# Nanobody variants against a pyridoxamine 5'-phosphate oxidase domain protein

The target is a pyridoxamine 5'-phosphate oxidase N-terminal domain-containing protein from Chloroflexota.

Target sequence: MTSQLSDWARQFLHELHYAVLSTLNPDGSAQLTTMWYVLGDDATIIMSTLTHVRKVKNLRRDARIAICVPDGNRYVSLSGQASICEEQSRVRRDIEQLVQRYVPDEAARPQTVELLFGQGRVSLHFTPEKVTEFSL

Starting nanobody and first template, numbered sequentially: QVQLVESGGGMVQPGGSLRLSCAASGFIFSNDILSWVRRAPGKGPEWVSVIPSLTGKTSYADSVEGRFTISRDNAKNTLYLQMNSLKPEDTALYYCARLAIGAAIVRYYWGQGTQVTVSS

The two are predicted to dock like this:
């Protein structure tokens, strides 16, 4: 658990939000995409995406990663160094955590996990090194 | 711009039948999971039935199994709920729900609902 997350930021990140993920293109420009996420027990940010997408290629070359989680006039921004997890049992567990968070319909969860896992995915993990929070 | 529009609700007597429709626009049905969800007066949402996109089995809440049938017509982008042997406790606002499964997010889309009232 990083000591950098305030109680407010921790509670905010546990609310159901989507993140904007920033990765670096080869020319140094930012690629911005929407991402689902979960804050893990050890304060790691956990995300799941397809193996062969631009954001993953970007992170393999340059591990600098950031997310912004907005909600109207409030937000939390987090940055750090990404690790890409390809170990299949962990990839599956991460998908299960994300599905539990974003899919309230318990009957849909097993089917959703199987569809996602069958697509060929990696997990993206990072521990926040810098935290910015704002509430107006 | 995805829209889900439910129709087919109304008032029926106990034992009656209704067929709900959910017309989808702004997308073509894909690998998404489709559901019917109801909200009875003073109660939270109850997932009534789930139909998978291409694989997996339909499922039903215990309270409606054997009486309700979910189906889809991909050519018409329409989801259906056939409700038979209706009971007063089936009175609720019925929503169509789509779980969109993307590369980097999953997201629910909801219609505005159609009212079903079962009264003697």
């Amino acid at each position: 658990m990083t000591s950098q997350l305030s109680d407010w930021a921790r509670q905010f990140l546990h609310e159901l939000h989507y993140a904007v993920l920033s990765t670096l293109n080869p020319d140094g420009s930012a690629q911005l995409t929407t991402m689902w996420y979960v804050l893990g027990d050890d304060a790691t940010i956990i995300m799941s995406t397809l193996t062969h997408v631009r954001k993953v290629k970007n992170l393999r070359r340059d591990a600098r990663i950031a997310i912004c989680v907005p909600d109207g006039n409030r937000y939390v921004s987090l940055s750090g160094q990404a690790s890409i997890c390809e170990e299949q049992s962990r990839v599956r567990r991460d998908i299960e955590q994300l599905v539990q968070r974003y899919v309230p319909d318990e009957a849909a969860r097993p089917q959703t996990v199987e569809l996602l896992f069958g697509q060929g995915r990696v997990s993206l993990h990072f521990t926040p090194e810098k935290v910015t929070e704002f509430s107006l | 711009q995805v829209q889900l529009v439910e129709s087919g609700g109304g008032m029926v007597q106990p034992g009656g039948s209704l067929r709900l429709s959910c017309a989808a626009s702004g997308f073509i049905f894909s690998n998404d999971i489709l559901s019917w969800v109801r909200r009875a007066p003073g109660k939270g949402p109850e997932w009534v039935s789930v139909i998978p996109s291409l694989t997996g089995k339909t499922s039903y809440a215990d309270s409606v199994e054997g009486r309700f049938t979910i189906s889809r017509d991909n050519a018409k982008n329409t989801l259906y709920l056939q409700m038979n042997s209706l009971k007063p406790e089936d009175t609720a606002l019925y929503y169509c729900a789509r779980l969109a499964i993307g590369a980097a997010i999953v997201r629910y889309y909801w219609g505005q609902g159609t009212q079903v009232t079962v009264s003697s």

Every structure and outcome here is a computed prediction, not a laboratory measurement.

## Trial 1: valine 50 to methionine, alanine 104 to valine

The binder's Val50, in CDR2, grazes target Asp105, Ala107 and Ala108. Its Ala104, in CDR3, rests on target Met35 and pairs backbones with Trp36. Do these swaps strengthen the binder's hold?

Prediction: No, binding gets weaker, and the template stays. No reliable pose emerges. Either larger side chain might crowd its site.

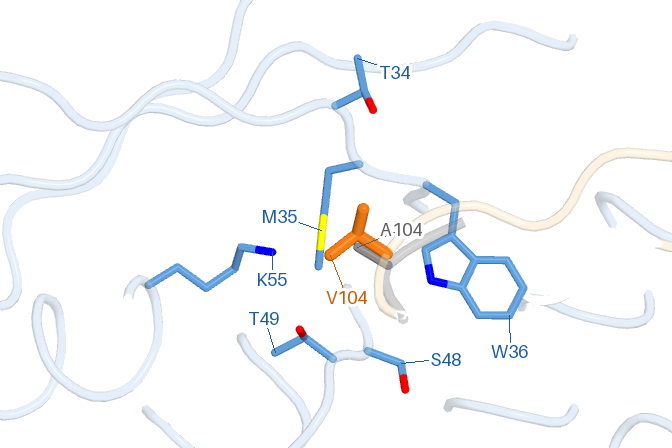
Alanine 104 to valine, with the old side chain gray, the new one orange, and target residues including Met35 and Trp36 blue. Dashes in these pictures mark polar contacts in a single prediction; some don't hold up in repeat predictions, and the text doesn't count them.

## Trial 2: serine 35 to histidine, isoleucine 105 to tryptophan, tyrosine 108 to glutamate

In CDR1, Ser35 lightly touches target Asp105. In CDR3, Ile105 lies against target Tyr18, Thr34, Met35 and Trp36, and Tyr108 against target Val103 and Pro104. What is the verdict?

Prediction: Detrimental, so the template is kept. The modelled pose is uncertain, and no single swap can be blamed.

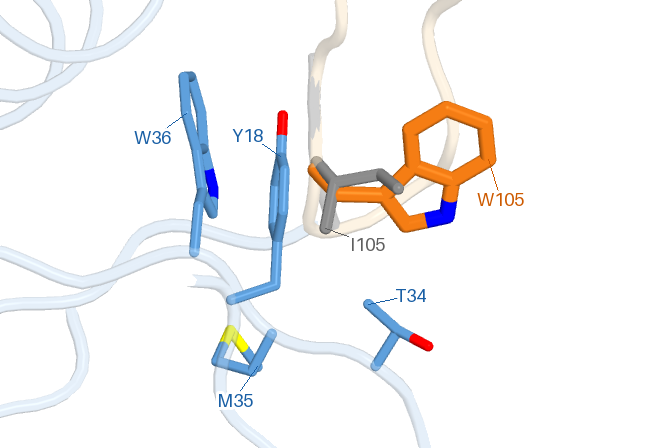
Isoleucine 105 to tryptophan, beside target Tyr18, Thr34, Met35 and Trp36.

## Trial 3: tyrosine 108 to aspartate

The binder's Tyr108 covers target Val103 and Pro104. Is aspartate better, worse or a tie?

Prediction: Worse, and tyrosine stays. The variant cannot be placed with confidence, but a short, charged group is probably a poor substitute for a ring against two nonpolar residues.

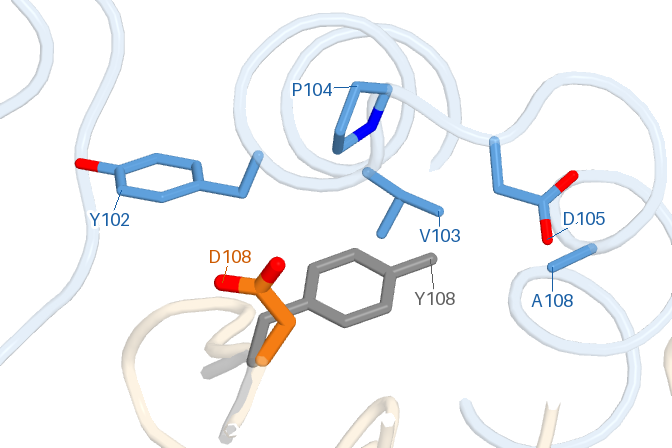
Tyrosine 108 to aspartate, overlaid on the template's pose near target Val103 and Pro104.

## Trial 4: proline 52 to histidine, valine 106 to alanine

Pro52 in CDR2 meets target Gln111. Val106 in CDR3 leans on target Trp36 and makes a backbone hydrogen bond to Tyr18. Is binding lower or higher after these swaps?

Prediction: Lower, so neither is kept. There is no dependable pose. Losing proline may loosen CDR2, or alanine may cover too little of target Trp36.

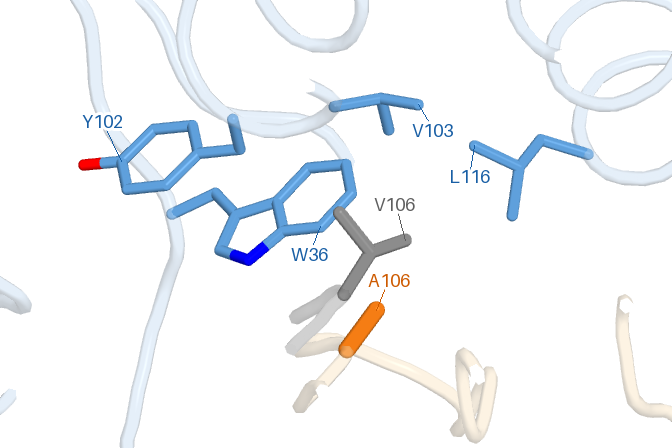
Valine 106 to alanine, near target Trp36, Tyr102 and Val103.

## Trial 5: valine 50 to arginine, valine 106 to phenylalanine

Binder Val50 skims target Asp105, Ala107 and Ala108, while binder Val106 contacts target Tyr18 and Trp36. Do these larger residues tighten the hold?

Prediction: No, binding weakens, and both valines remain. Crowding at either site is plausible, though the pose is too uncertain to show it.

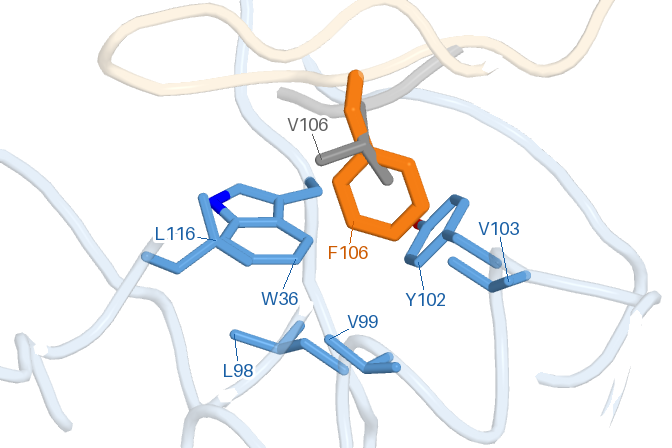
Valine 106 to phenylalanine, near target Trp36, Tyr102 and Leu116.

## Trial 6: leucine 54 to tryptophan

Leu54 in CDR2 has no consistent contact with the target. What is the verdict on tryptophan?

Prediction: Beneficial, and this becomes the template. Trp54 lies against target Gln111 and Leu115, so its broad ring probably reaches helix surface that leucine misses. Elsewhere, binder Ile101 takes over target Thr112 from binder Ile33. Binder Val106 gains target Tyr102, and binder Ile105 loses target Met35.

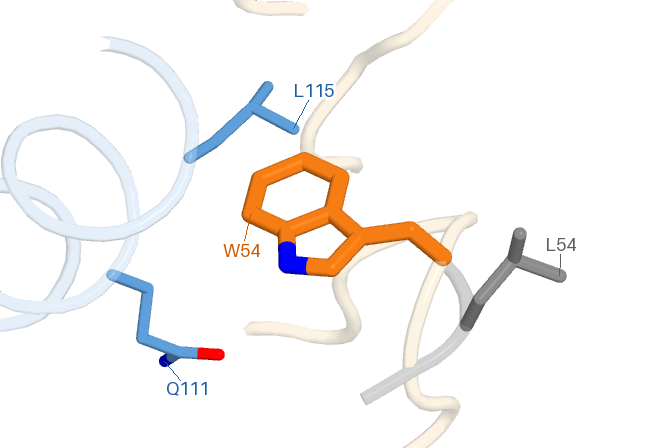
Leucine 54 to tryptophan, beside target Gln111 and Leu115.

## Trial 7: isoleucine 33 to valine, isoleucine 101 to leucine

Ile33 in CDR1 now touches target Ala108, and Ile101 in CDR3 sits against target Thr112, Leu115 and Leu116. Is this pair of swaps better, worse or a tie?

Prediction: Far worse, leaving the template unchanged. No trustworthy pose is found. Both swaps keep nonpolar character, which suggests that exact shape matters at one or both positions.

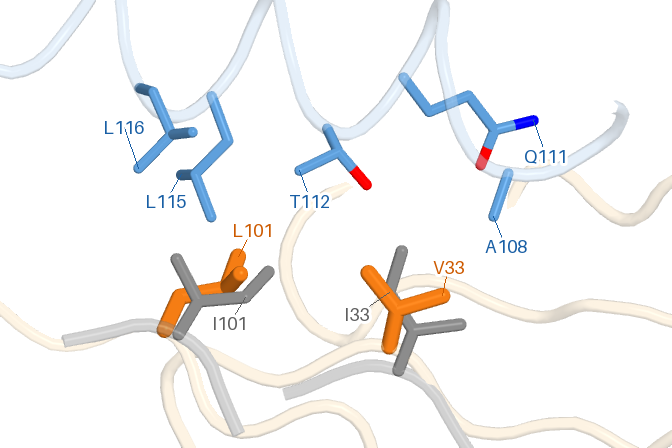
Isoleucine 33 to valine and isoleucine 101 to leucine, near target Ala108, Thr112, Leu115 and Leu116.

## Trial 8: alanine 104 to aspartate

Binder Ala104 touches target Met35 and hydrogen-bonds through its backbone to Trp36. Is binding lower or higher with aspartate?

Prediction: Higher, and Asp104 joins the template. It keeps those contacts and adds a hydrogen bond to target Thr49 and a salt bridge with Lys55. Binder Ile105 also regains target Met35. The gain likely comes from a short carboxylate meeting polar partners that a methyl group cannot use.

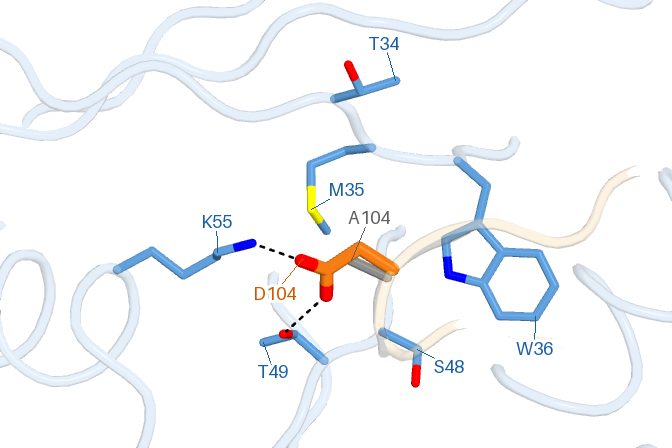
Alanine 104 to aspartate, among target Met35, Trp36, Thr49 and Lys55.

## Trial 9: leucine 99 to valine, alanine 103 to tyrosine, isoleucine 105 to leucine

All three sit in CDR3. Leu99 meets target Val103, Ala103 touches target Leu50 and bonds through its backbone to Arg121, and Ile105 spans target Tyr18 and Thr34 through Trp36. Do the swaps strengthen binding?

Prediction: Yes, and all three enter the template. Val99 keeps target Val103, Tyr103 adds target Gln119, and Leu105 gives up target Met35. Among other shifts, binder Ser35 gains a hydrogen bond to target Asp105, and framework Trp47 moves from target Pro104 and Asp105 to Ala107. Tyrosine's reach or valine's compactness may help, but this trial cannot separate them.

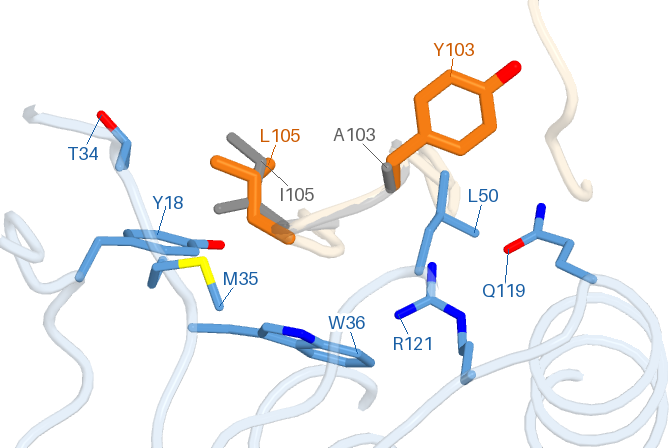
Alanine 103 to tyrosine and isoleucine 105 to leucine, near target Tyr18, Trp36, Leu50 and Gln119.

## Trial 10: serine 35 to tyrosine, valine 99 to lysine, aspartate 104 to serine

Binder Ser35 bonds to target Asp105, and binder Val99 touches target Val103. Binder Asp104 engages target Met35, Trp36, Thr49 and Lys55. What is the verdict?

Prediction: Strongly detrimental, so the template stands. The pose is unresolved. Serine cannot keep the salt bridge, lysine brings charge to a nonpolar contact, and tyrosine adds bulk, so any could contribute.

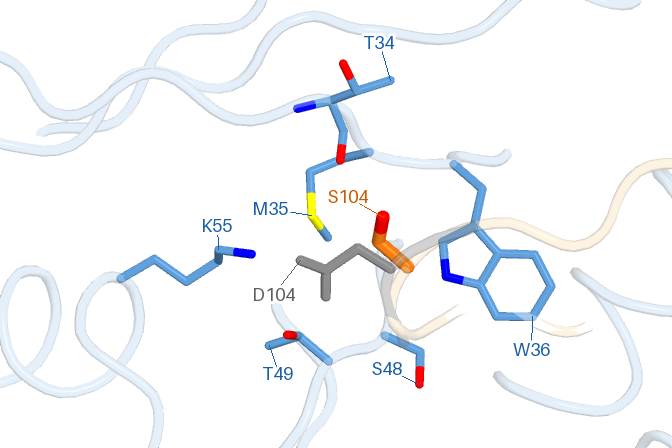
Aspartate 104 to serine, overlaid on the template's pose near target Thr49 and Lys55.

## Trial 11: valine 99 to asparagine

The binder's Val99 rests against target Val103. Is asparagine better, worse or a tie?

Prediction: Worse, and valine stays. Asn99 only brushes target Val103, Pro104, Asp105 and Ala108, although binder Val106 now reaches target Val103. A polar amide probably suits this nonpolar spot poorly.

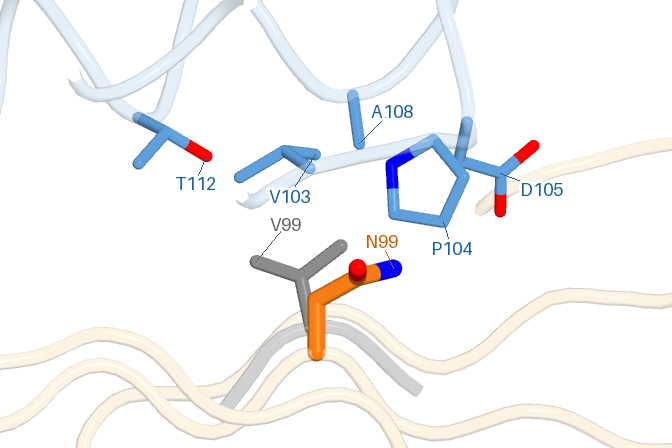
Valine 99 to asparagine, near target Val103, Pro104, Asp105 and Ala108.

## Trial 12: tyrosine 103 to alanine, leucine 105 to serine, tyrosine 108 to arginine

Binder Tyr103 contacts target Leu50, Gln119 and Arg121. Binder Leu105 covers target Tyr18, Thr34 and Trp36, and binder Tyr108 now meets target Pro104 and Asp105. Is binding lower or higher afterward?

Prediction: Lower, and none is kept. Ala103 loses target Gln119, Ser105 retains only target Tyr18, and Arg108 only target Pro104. Thinner packing likely outweighs a new hydrogen bond from binder Thr55 to target Gln111.

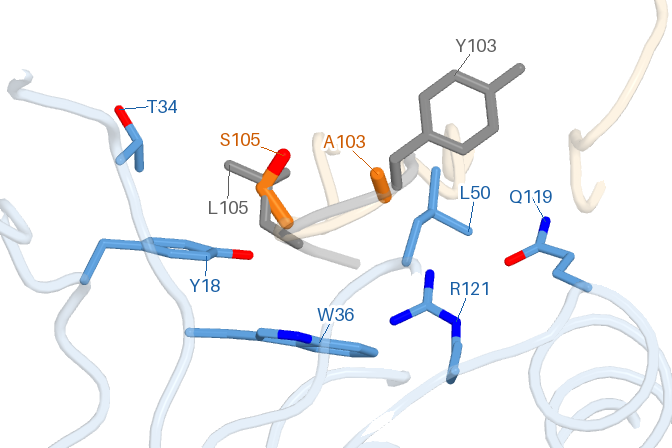
Tyrosine 103 to alanine and leucine 105 to serine, near target Tyr18, Trp36, Leu50 and Gln119.

## Trial 13: leucine 105 to tryptophan

Binder Leu105 sits among target Tyr18, Thr34 and Trp36. Does tryptophan strengthen the hold?

Prediction: No, binding gets weaker, and leucine remains. Trp105 keeps only target Tyr18, and binder Asn31 loses target Leu115. The double ring seems too bulky to settle where leucine does.

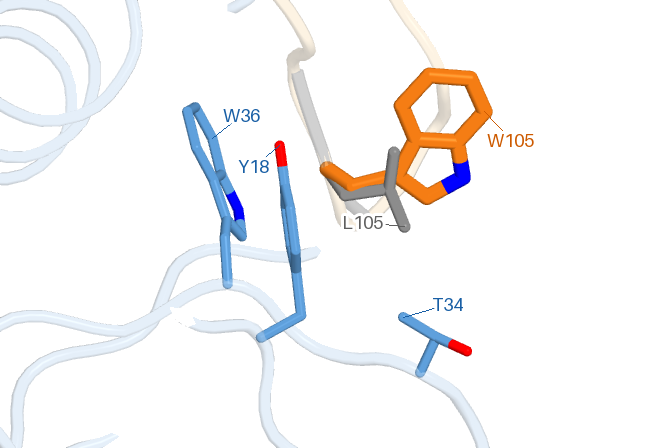
Leucine 105 to tryptophan, beside target Tyr18, Thr34 and Trp36.

## Trial 14: valine 99 to leucine, arginine 107 to leucine

In CDR3, Val99 contacts target Val103, while Arg107 just grazes target Tyr18. What is the verdict on two leucines?

Prediction: Detrimental, so the template holds. Leu99 still meets target Val103, and Leu107 settles against target Tyr18. However, binder Ile33 loses target Gln111 and binder Tyr108 loses target Asp105, while other contacts form. The longer residue at 99 may nudge the interface, though neither swap is isolated.

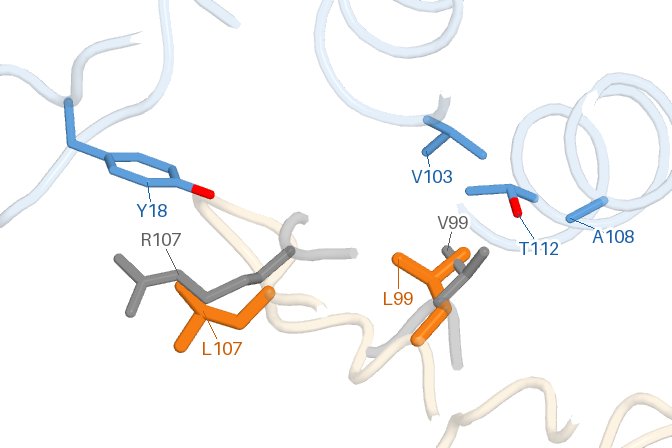
Valine 99 to leucine and arginine 107 to leucine, near target Val103 and Tyr18.

## Trial 15: tyrosine 103 to glutamate, leucine 105 to isoleucine, arginine 107 to leucine

Binder Tyr103 lies on target Leu50 and Gln119, binder Leu105 on target Tyr18, Thr34 and Trp36, and binder Arg107 skims target Tyr18. Is the variant better, worse or a tie?

Prediction: Far worse, and the template stays. Glu103 keeps its backbone bond to target Arg121 but loses Gln119. Ile105 and Leu107 each lie against target Tyr18 alone. Reduced packing, including the loss of the tyrosine ring, may explain the drop.

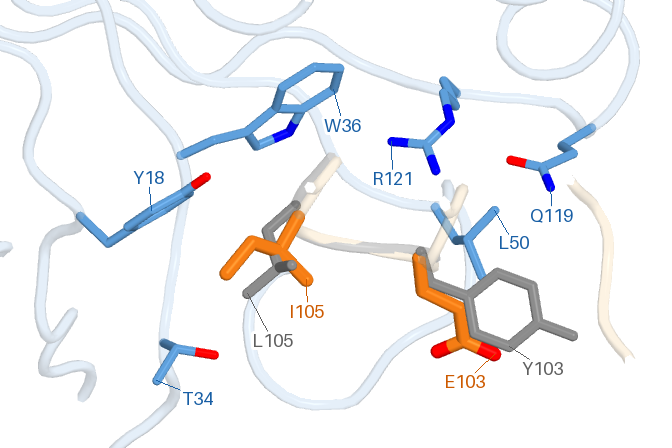
Tyrosine 103 to glutamate and leucine 105 to isoleucine, near target Tyr18, Leu50, Gln119 and Arg121.

## Trial 16: leucine 105 to tyrosine

Binder Leu105 touches target Tyr18, Thr34 and Trp36. Is binding lower or higher with tyrosine?

Prediction: Lower, so leucine is retained. Tyr105 reaches target Tyr18 and Trp36 but not Thr34, and binder Asn31 loses target Leu115. A flat ring apparently fits here less well than a branched aliphatic chain.

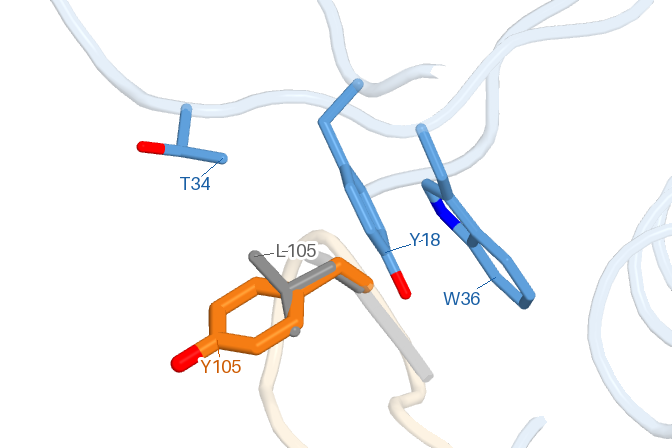
Leucine 105 to tyrosine, beside target Tyr18, Thr34 and Trp36.

## Trial 17: threonine 55 to asparagine, leucine 105 to isoleucine

Thr55 in CDR2 scarcely reaches target Gln111, while binder Leu105 contacts target Tyr18, Thr34 and Trp36. Do these swaps strengthen binding?

Prediction: Yes, and both pass into the template. Asn55 hydrogen-bonds to target Gln111, while Ile105 keeps target Tyr18 and Thr34 but loses Trp36. The amide's new bond is a plausible reason, although the two swaps are not tested apart on this template.

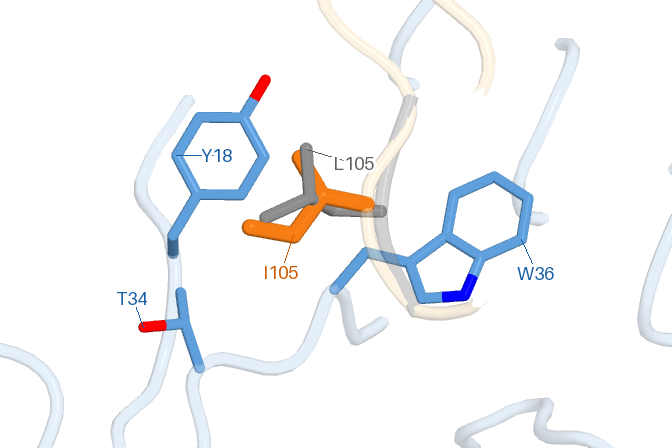
Leucine 105 to isoleucine, beside target Tyr18, Thr34 and Trp36.

## Trial 18: valine 99 to methionine

Binder Val99 sits against target Val103. What is the verdict on methionine?

Prediction: Strongly detrimental, and valine stays. Met99 keeps that contact, but binder Trp47 slides from target Ala107 to Pro104 and Asp105. Binder Ile33 loses target Gln111, and binder Tyr108 loses target Asp105. The same two losses accompany leucine in trial 14, suggesting that longer side chains here alter how the binder sits.

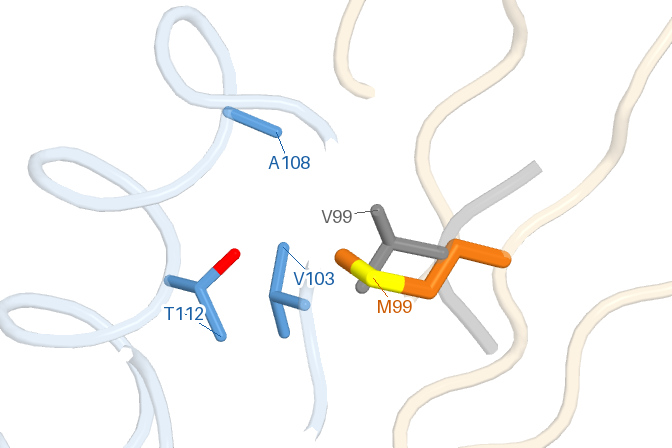
Valine 99 to methionine, near target Val103, Ala108 and Thr112.

## The final design

The best design is the template from trial 17, predicted to be far better than the start and modelled with a confident interface. It carries leucine 54 to tryptophan, threonine 55 to asparagine, leucine 99 to valine, alanine 103 to tyrosine and alanine 104 to aspartate.

Final sequence: QVQLVESGGGMVQPGGSLRLSCAASGFIFSNDILSWVRRAPGKGPEWVSVIPSWNGKTSYADSVEGRFTISRDNAKNTLYLQMNSLKPEDTALYYCARVAIGYDIVRYYWGQGTQVTVSS

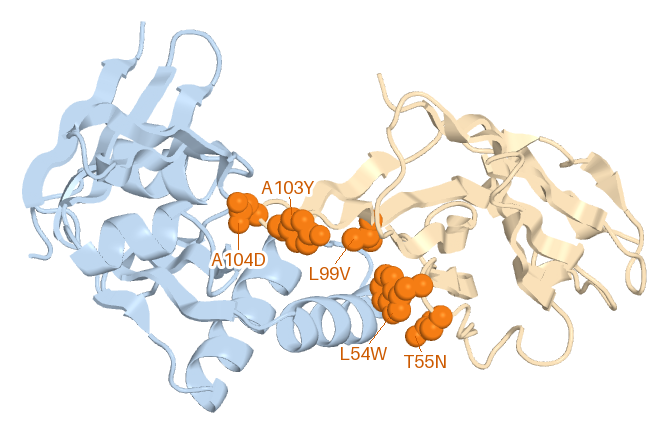
The final complex, with the target pale blue, the binder pale orange, and side chains that differ from the start as orange spheres.

## What this target wants from a binder

The predictions favor a CDR3 whose backbone bonds to target Tyr18, Trp36 and Arg121. On that loop, they favor aspartate at 104, facing target Thr49 and Lys55, and leucine or isoleucine at 105. Compact valines suit binder positions 99 and 106. Tyrosines suit 103, against target Leu50 and Gln119, and 108, against target Pro104.

Along the target helix bearing Gln111 and Leu115, the favored binder has a broad tryptophan at 54 and a hydrogen-bonding asparagine at 55, and it keeps Ile33, Pro52 and Ile101. Its small Ser35 bonds to target Asp105.

Predictions for single swaps argue against asparagine or methionine at binder position 99, tryptophan or tyrosine at 105, and aspartate at 108. Bulkier residues at 35 and 50, leucine at 107, and changes at 33, 52, 101 and 106 appear only in combinations that fare worse, so those cautions are less certain.